The target is a eukaryotic ADP-ribosylation factor, with the sequence: MGSWLSKLLGKKEMRILMVGLDAAGKTSILYKLKLGEIVTTIPTIGFNVETVEYKNISFTVWDVGGQDKIRPLWRHYYQNTQAIIFVVDSNDRDRIGEAREELMKMLNEDEMRNAILLVFANKHDLPQAMSISEVTEKLGLQTIKNRKWYCQTSCATNGDGLYEGLDWLADNLK

The starting design is a 77-residue minibinder: DPGGHPVTVLLRELAKQNRKFKSAEEIRKIMKKMFKKMVEEYKKENGGKLSEKEKRNIDMIYDDIDIAADFYYVLTQ

Structure prediction before any mutation:
């Protein structure tokens, strides 16, 4: 019990909110980043809090669900959040407009004004997946002002792009 | 080895009680009591003192407990 806490308490912590539409691959990304370790046994309650260790930094990742009844509670997280990871399904052209709407709602919150943005264009391995240019355009990322952002292609199944994304976070967080 | 973030471990322990809670405040009190025990055990193993970085991280976890209790209560109604 005590040695478990030493992995967390002695390190620089970076606080991250992970969001995205259901089925974009948020949970799969967490499992892969934890090297296949058991992520949670909590009954299906719609959110996870996980620690990911990388380059001697402890990333605390809040994977919050999109359920309407918890959206009013998100403001409590915004005040402590240093980065947003927004996960989008690169192969789902039908819902990318909805993903853009969710992203822009979050970025418009005053409490999020200091958070940097990492986008995982996930499921990039699928043959019909949108290119990074298409994802960038359809999410409207180029319209974002006064905020550092980066779009990284990823595949949660094999881990491609995930550590590159964490590298960007590590390099761009204060 | 629980392996997770302290909040996840505490929520897992709450789920084992297999009951409804009356309020987010009840959940918060239980989670904080359990976390306090974890901190005391950690202190015993580390010379009985906490560094300033450790104190800051512990305070942030208490804040996380406050948030998680609200989420757990709302999502389990």
């Amino acid at each position: 019990m005590g040695s478990w806490l030493s992995k967390l308490l002695g390190k620089k912590e970076m606080r991250i909110l992970m969001v995205g539409l259901d089925a974009a691959g948020k949970t799969s990304i967490l499992y892969k980043l934890k090297l296949g370790e058991i992520v949670t046994t909590i009954p299906t309650i719609g959110f996870n809090v996980e620690t990911v260790e990388y380059k001697n930094i402890s990333f605390t990742v809040w994977d919050v669900g999109g359920q309407d009844k918890i959206r009013p509670l998100w403001r409590h997280y915004y005040q402590n959040t240093q980065a947003i990871i927004f996960v989008v399904d690169s192969n789902d052209r039908d819902r990318i407009g909805e993903a853009r709407e969710e992203l822009m709602k979050m970025l418009n919150e005053d409490e999020m004004r200091n958070a940097i943005l990492l986008v995982f264009a996930n499921k990039h391995d699928l043959p019909q997946a949108m290119s990074i240019s298409e994802v960038t355009e359809k999410l409207g990322l180029q319209t974002i002002k006064n905020r550092k952002w980066y779009c990284q292609t990823s595949c949660a199944t094999n881990g491609d792009g995930l550590y590159e994304g964490l590298d960007w976070l590590a390099d761009n967080l204060k | 080895d629980p392996g997770g973030h302290p909040v996840t471990v505490l929520l897992r322990e709450l789920a084992k009680q297999n009951r409804k809670f009356k309020s987010a405040e009840e959940i918060r009190k239980i989670m904080k009591k359990m976390f306090k025990k974890m901190v005391e055990e950690y202190k015993k193993e580390n010379g009985g003192k906490l560094s300033e970085k450790e104190k800051r991280n512990i305070d942030m976890i208490y804040d996380d407990i406050d948030i998680a209790a609200d989420f757990y209560y709302v999502l389990t109604q």

The site spans the target's N-terminal helix (W4, L5, L8, L9), a strand surface bearing charged side chains (E13, R15, E50), and a hydrophobic patch around F47, W62, I70 and L73. All structures and outcomes described here are computed predictions, not measurements. Each round alters the reference, meaning the best design so far, and every change is made in the binder.

## Round 1: M60D+I67W

In the binder's third helix, M60 lies against target R15, and I67 against target W62, H76 and Y77. The predicted outcome of M60D+I67W for engagement of the target is a loss. The variant cannot be placed reliably, so its contacts are unknown. Tryptophan may crowd the aromatic patch, or aspartate may be a poor substitute for nonpolar methionine.

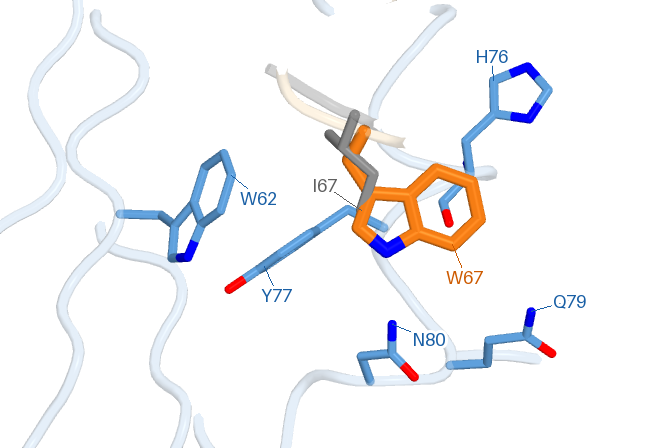
I67W near target W62, H76 and Y77, with the old side chain gray, the new one orange and target residues blue. Only one of the repeated predictions is pictured each time, with dashes for its possible hydrogen bonds; a bond that most other predictions lack is treated as absent in the text.

## Round 2: E54K

E54K reverses the charge of a third-helix residue that touches target L9. It is expected to leave affinity about the same. Lysine still meets L9, probably because either side chain offers an aliphatic stem, while binder N57 loses a hydrogen bond to the backbone of target K11. The starting design remains the reference.

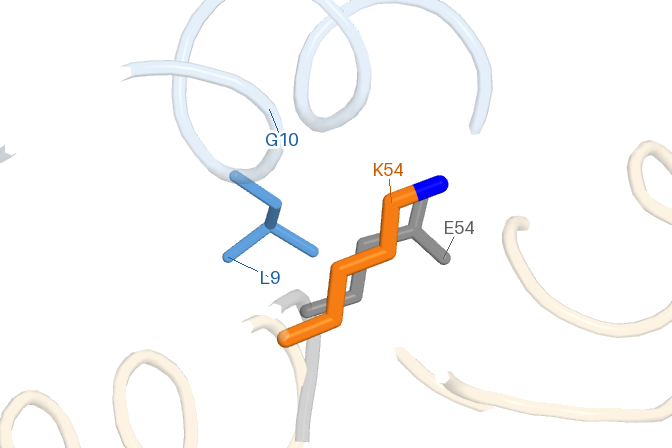
E54K beside target L9 and G10.

## Round 3: F71M

Binder F71, in the third helix, rests among target F47, V64, L73 and Y77. The F71M variant's modelled binding is stronger than that of the reference, which it replaces. Methionine keeps F47 and reaches target I70 and W74, and binder V74 also gains I70. A flexible hydrophobic chain may follow this pocket better than a rigid ring.

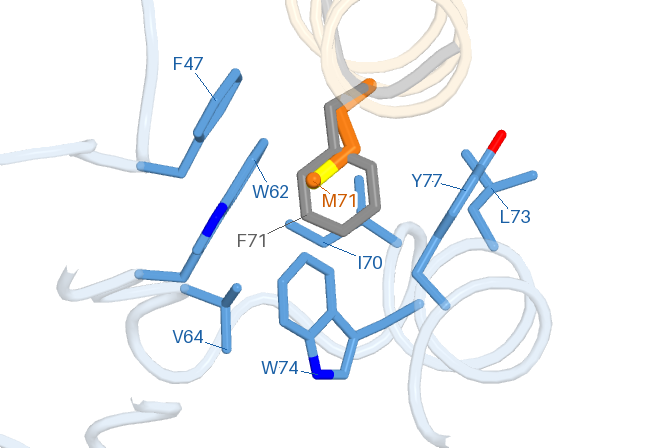
F71M among target F47, V64, I70, L73, W74 and Y77.

## Round 4: L11F+Y42W

L11, in the binder's first helix, contacts target I45 and F47, while Y42, in the second, covers target G2, L5, S6 and L9. The L11F+Y42W change is predicted to hurt binding. W42 keeps those neighbours and hydrogen-bonds to S6, and F11 meets target I42 and F47. Binder A68, V74 and L75 each lose a contact, however, suggesting that the added bulk shifts the third helix.

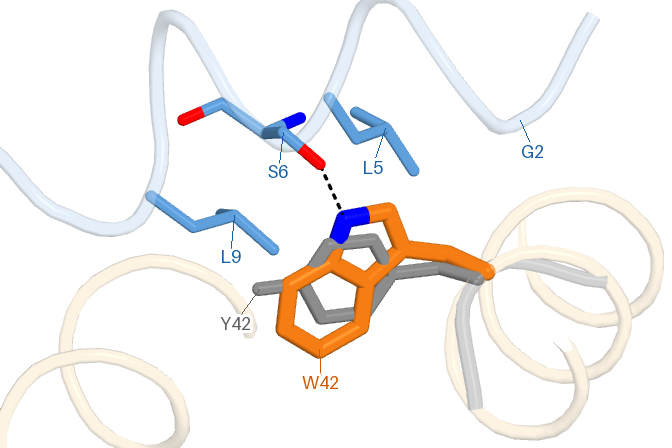
Y42W against target G2, L5, S6 and L9.

## Round 5: H5W+E54D

Binder H5, in the opening loop, touches target V49 and T60, and binder E54 touches target L9. The computed outcome of H5W+E54D is a large loss, with no dependable arrangement of the complex. Tryptophan may be too big for the strand surface, or aspartate too short to cover L9, but their effects cannot be separated.

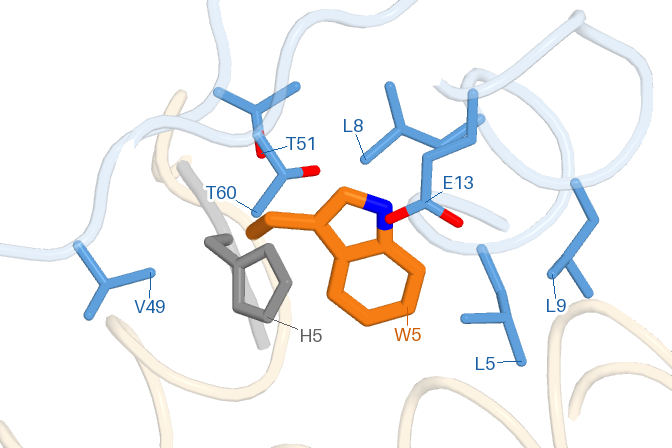
H5W near target V49, T51 and T60.

## Round 6: V39E+V74A

Binder V39, in the second helix, grazes target L5, and V74, in the third, contacts target K69, I70 and L73. V39E+V74A is expected to leave affinity intact and is not kept. E39 finds no stable partner, while A74 gives up valine's packing and makes a backbone hydrogen bond to K69. Neither valine appears essential.

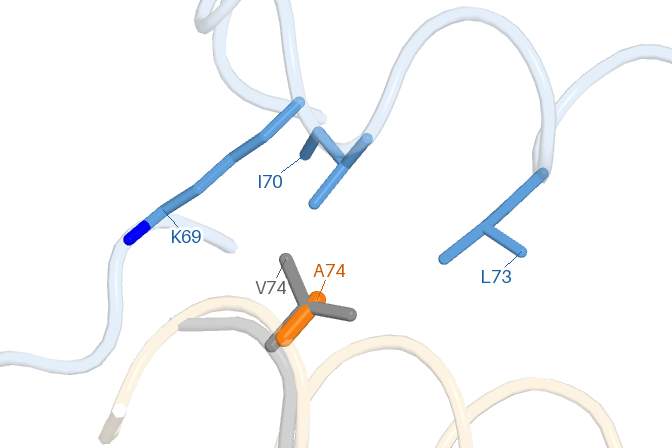
V74A beside target K69, I70 and L73.

## Round 7: N57K+D64N

In the third helix, binder N57 hydrogen-bonds to the target backbone at L9 and K11. Binder D64 touches target W62 and forms a salt bridge with R15, close to the like-charged E13. Predicted binding of N57K+D64N is weaker than that of the reference. K57 keeps the backbone bonds, and N64 trades the salt bridge for a hydrogen bond. That trade may contribute, as may lost contacts with target G10 and I70.

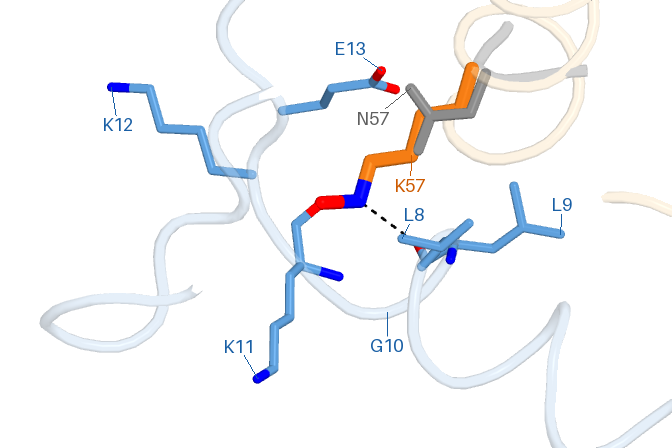
N57K alongside target L8 through E13.

## Round 8: K53L+N57R

Binder K53 lies against target G10, one helical turn from binder N57 and its bonds to the target backbone. The K53L+N57R change helps modelled binding and is carried forward. L53 covers target G10 and K11. R57 bonds to the backbone of target L8 and forms a salt bridge with target E13, which the earlier lysine did not. Arginine's reach plausibly matters, although leucine may share the credit.

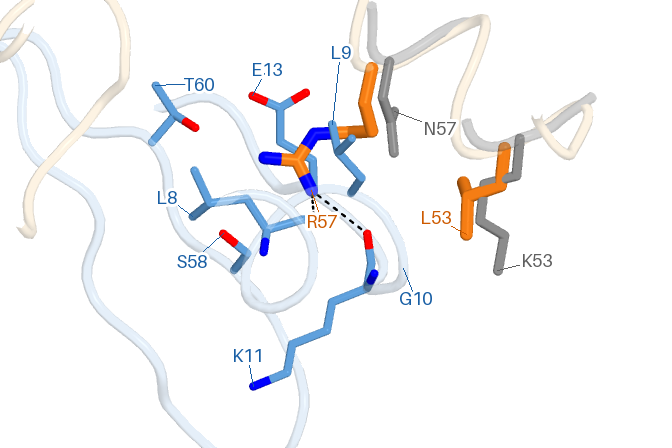
N57R and K53L near target L8, L9, G10, K11 and E13.

## Round 9: T8K+D64Y

Binder T8, in the first helix, touches target T41 and bonds to the backbone of V49, while binder D64 still meets target R15 and W62. The predicted outcome of T8K+D64Y is an improvement, giving a new reference. K8 forms a salt bridge with target E50 and bonds to the backbone of T40. Y64 hydrogen-bonds to target E13 and spreads over R15, T60 and W62. Unlike asparagine, tyrosine may bury enough surface to repay the lost salt bridge, though neither change is isolated.

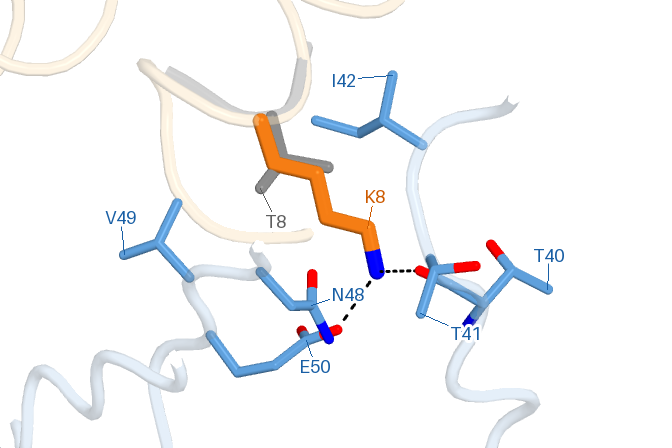
T8K near target T40, I42, V49 and E50.

## Round 10: D1S+D66S

Neither D1, at the binder's N-terminus, nor D66, in its third helix, has a persistent target contact. D1S+D66S is expected to leave affinity much as it is. S1 hydrogen-bonds to target W4 and S66 brushes target Y77, contacts that seem too peripheral to matter. The reference stands.

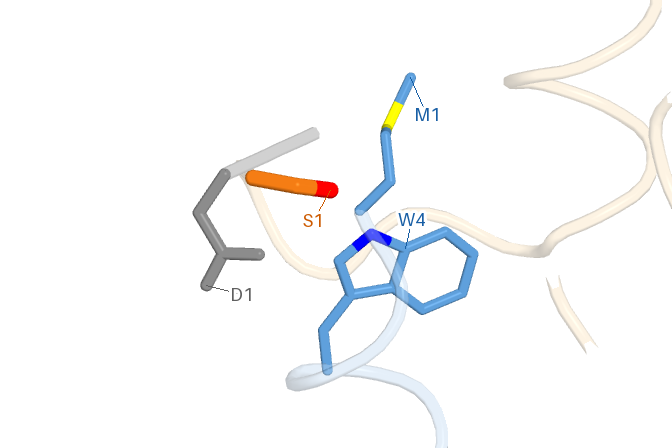
D1S beside target M1 and W4.

## Round 11: E54K+D66S

Binder E54 rests on target L9, and binder D66 has no regular partner. Computed binding of E54K+D66S is weaker than that of the reference. K54 retains L9 and S66 only skims target Y77, so the contacts do not explain the loss.

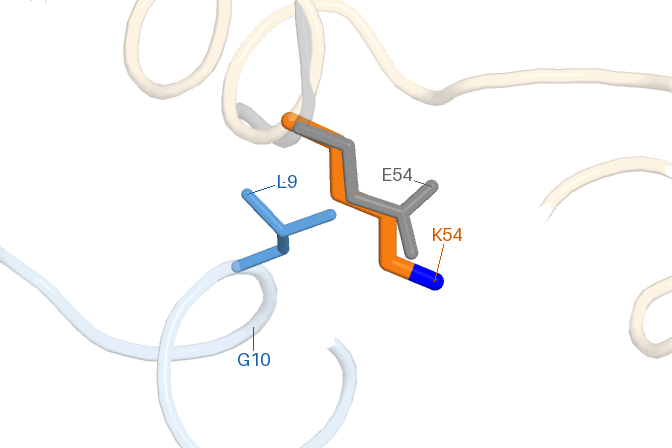
E54K next to target L9 and G10.

## Round 12: Y42V+E54K

Binder Y42 covers target G2, L5, S6 and L9, sharing L9 with binder E54. The Y42V+E54K change is predicted to help binding, and both enter the reference. V42 keeps all but G2, K54 now hydrogen-bonds to S6, and binder P6 and M38 gain L5. A smaller residue at 42 may let the target helix settle closer, which would fit the lack of benefit from the earlier E54K variants.

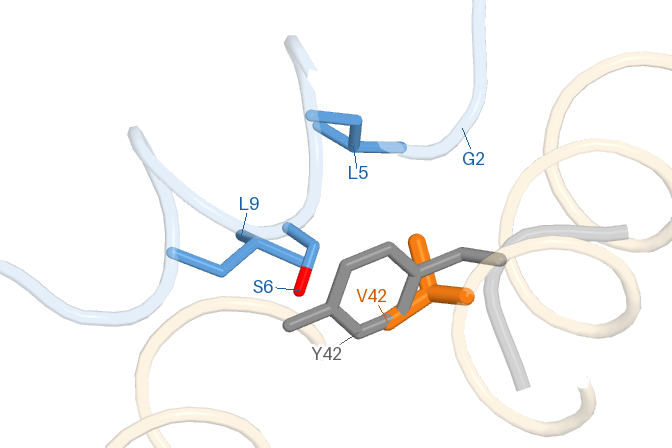
Y42V against target G2, L5, S6 and L9.

## Round 13: D63E

Binder D63, in the third helix, makes only glancing contact with target Y77. For D63E, the predicted outcome is essentially no difference, and it is not kept. The longer side chain hydrogen-bonds to target N80, but such a bond probably gains little over bonding to water.

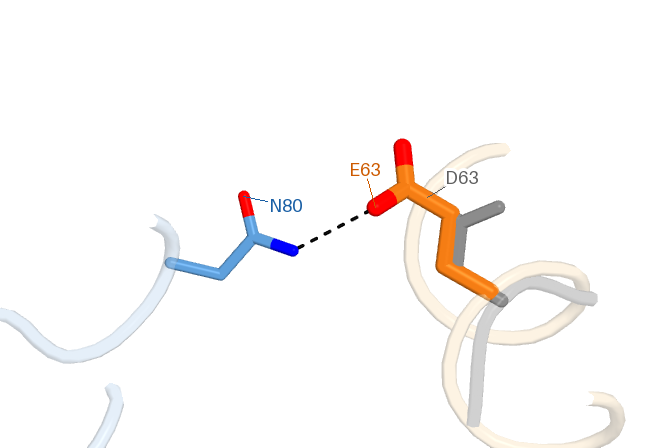
D63E beside target N80.

## Round 14: L11K+V42A

Binder L11 sits against target I42 and F47, and binder V42 against target L5, S6 and L9. L11K+V42A is expected to lower affinity sharply, and no trustworthy binding geometry emerges. Lysine would bring a charge to a hydrophobic surface, while alanine would cover less of the target helix. Either could be responsible.

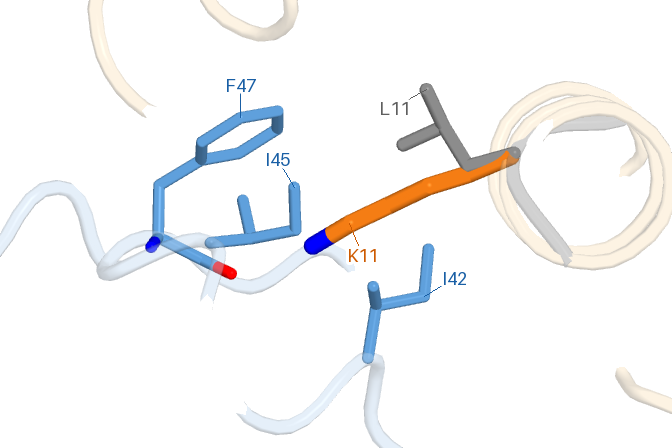
L11K, laid onto the reference's pose, near target I42, I45 and F47.

## Round 15: R12F

Binder R12, in the first helix, leans on target T40. Modelled binding of R12F is on par with that of the reference, which stays. The ring only skirts target T41, I42 and P43, suggesting that this position contributes little with either side chain.

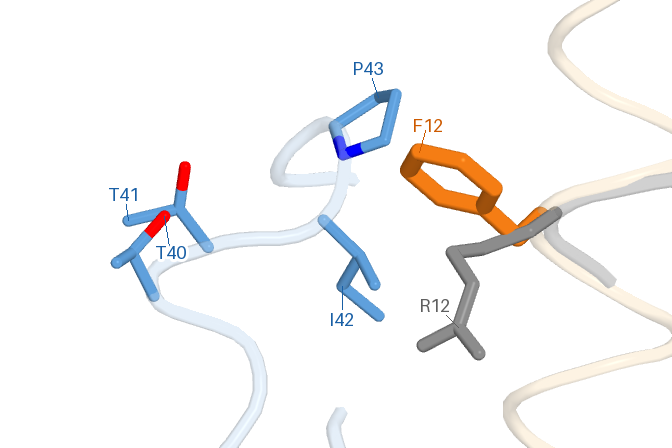
R12F alongside target T40 through P43.

## Round 16: K8T+K54E

K8T+K54E restores two starting residues where binder K8 pairs with target E50 and binder K54 bonds to target S6. The change is predicted to be neutral for binding, and the lysines stay. T8 regains the backbone of target V49, E54 keeps target L9, and binder E45 takes over the bond to S6. These substitutes may compensate, and the result hints that D64Y and Y42V matter more than the lysines introduced with them.

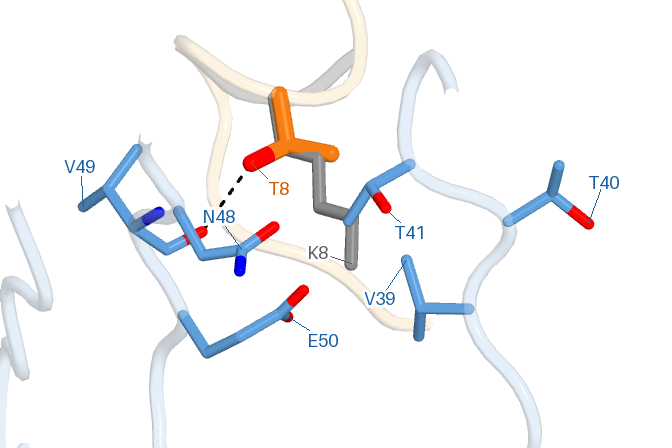
K8T near target T40, V49 and E50.

## Round 17: R57N+Y64D

Binder R57 and Y64 both engage target E13. R57 also bonds to target S58 and the backbone at L8 and K11, while Y64 covers target T60 and W62. The computed outcome of R57N+Y64D is a loss. N57 still bonds to the backbone but no longer meets E13, and D64 recovers target R15 while placing a negative charge near E13. This supports a role for complementing E13, without separating the two positions.

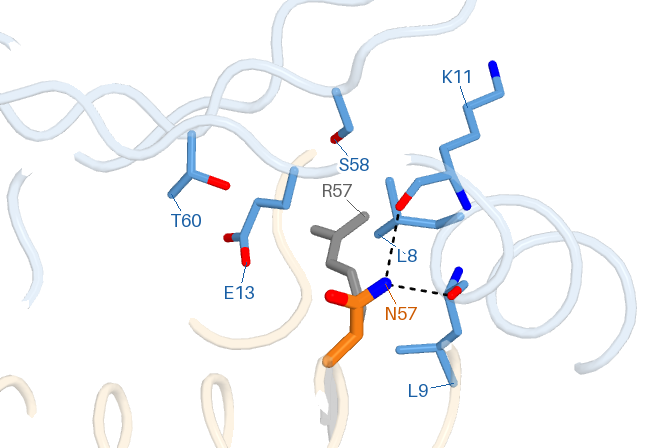
R57N near target L8, L9, K11, E13 and S58.

## The resulting design and the target's preferences

The best design is that of round 12. It carries T8K+Y42V+K53L+E54K+N57R+D64Y+F71M, has a confidently modelled interface, and is predicted to bind far better than the start. Its sequence is: DPGGHPVKVLLRELAKQNRKFKSAEEIRKIMKKMFKKMVEEVKKENGGKLSELKKRRIDMIYDYIDIAADMYYVLTQ

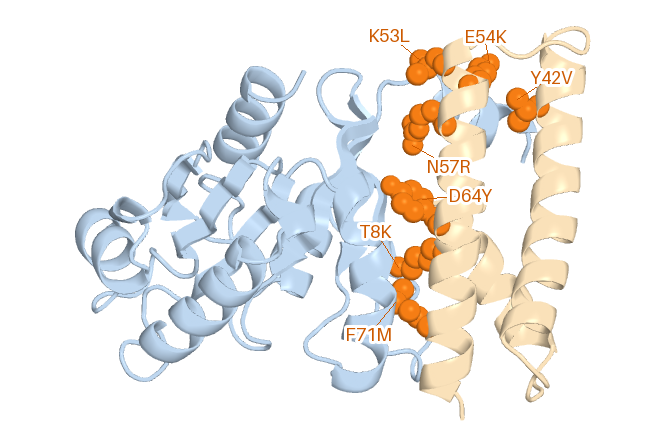
The whole final complex, with the target pale blue, the binder pale orange and the side chains that differ from the start as orange spheres.

The predictions favor nonpolar cover for the target's patch around F47, I70 and W74, supplied by binder L11, I67, M71 and L75. Methionine at 71 is the only gain traced to a single change. Along the target's N-terminal helix and the following loop, they favor moderately sized hydrophobic residues such as binder M38, V42 and L53. Near target E13, they favor long hydrogen-bond donors that also bury surface, namely arginine at binder position 57 and tyrosine at 64.

Binder positions 8, 12, 63 and 74 appear more tolerant, and an extra peripheral hydrogen bond brings little predicted benefit. The features to avoid, all inferred from paired changes, are larger aromatic rings at binder positions 5, 11, 42 and 67, a charge at 11 combined with alanine at 42, and a short acidic residue at 64 beside target E13.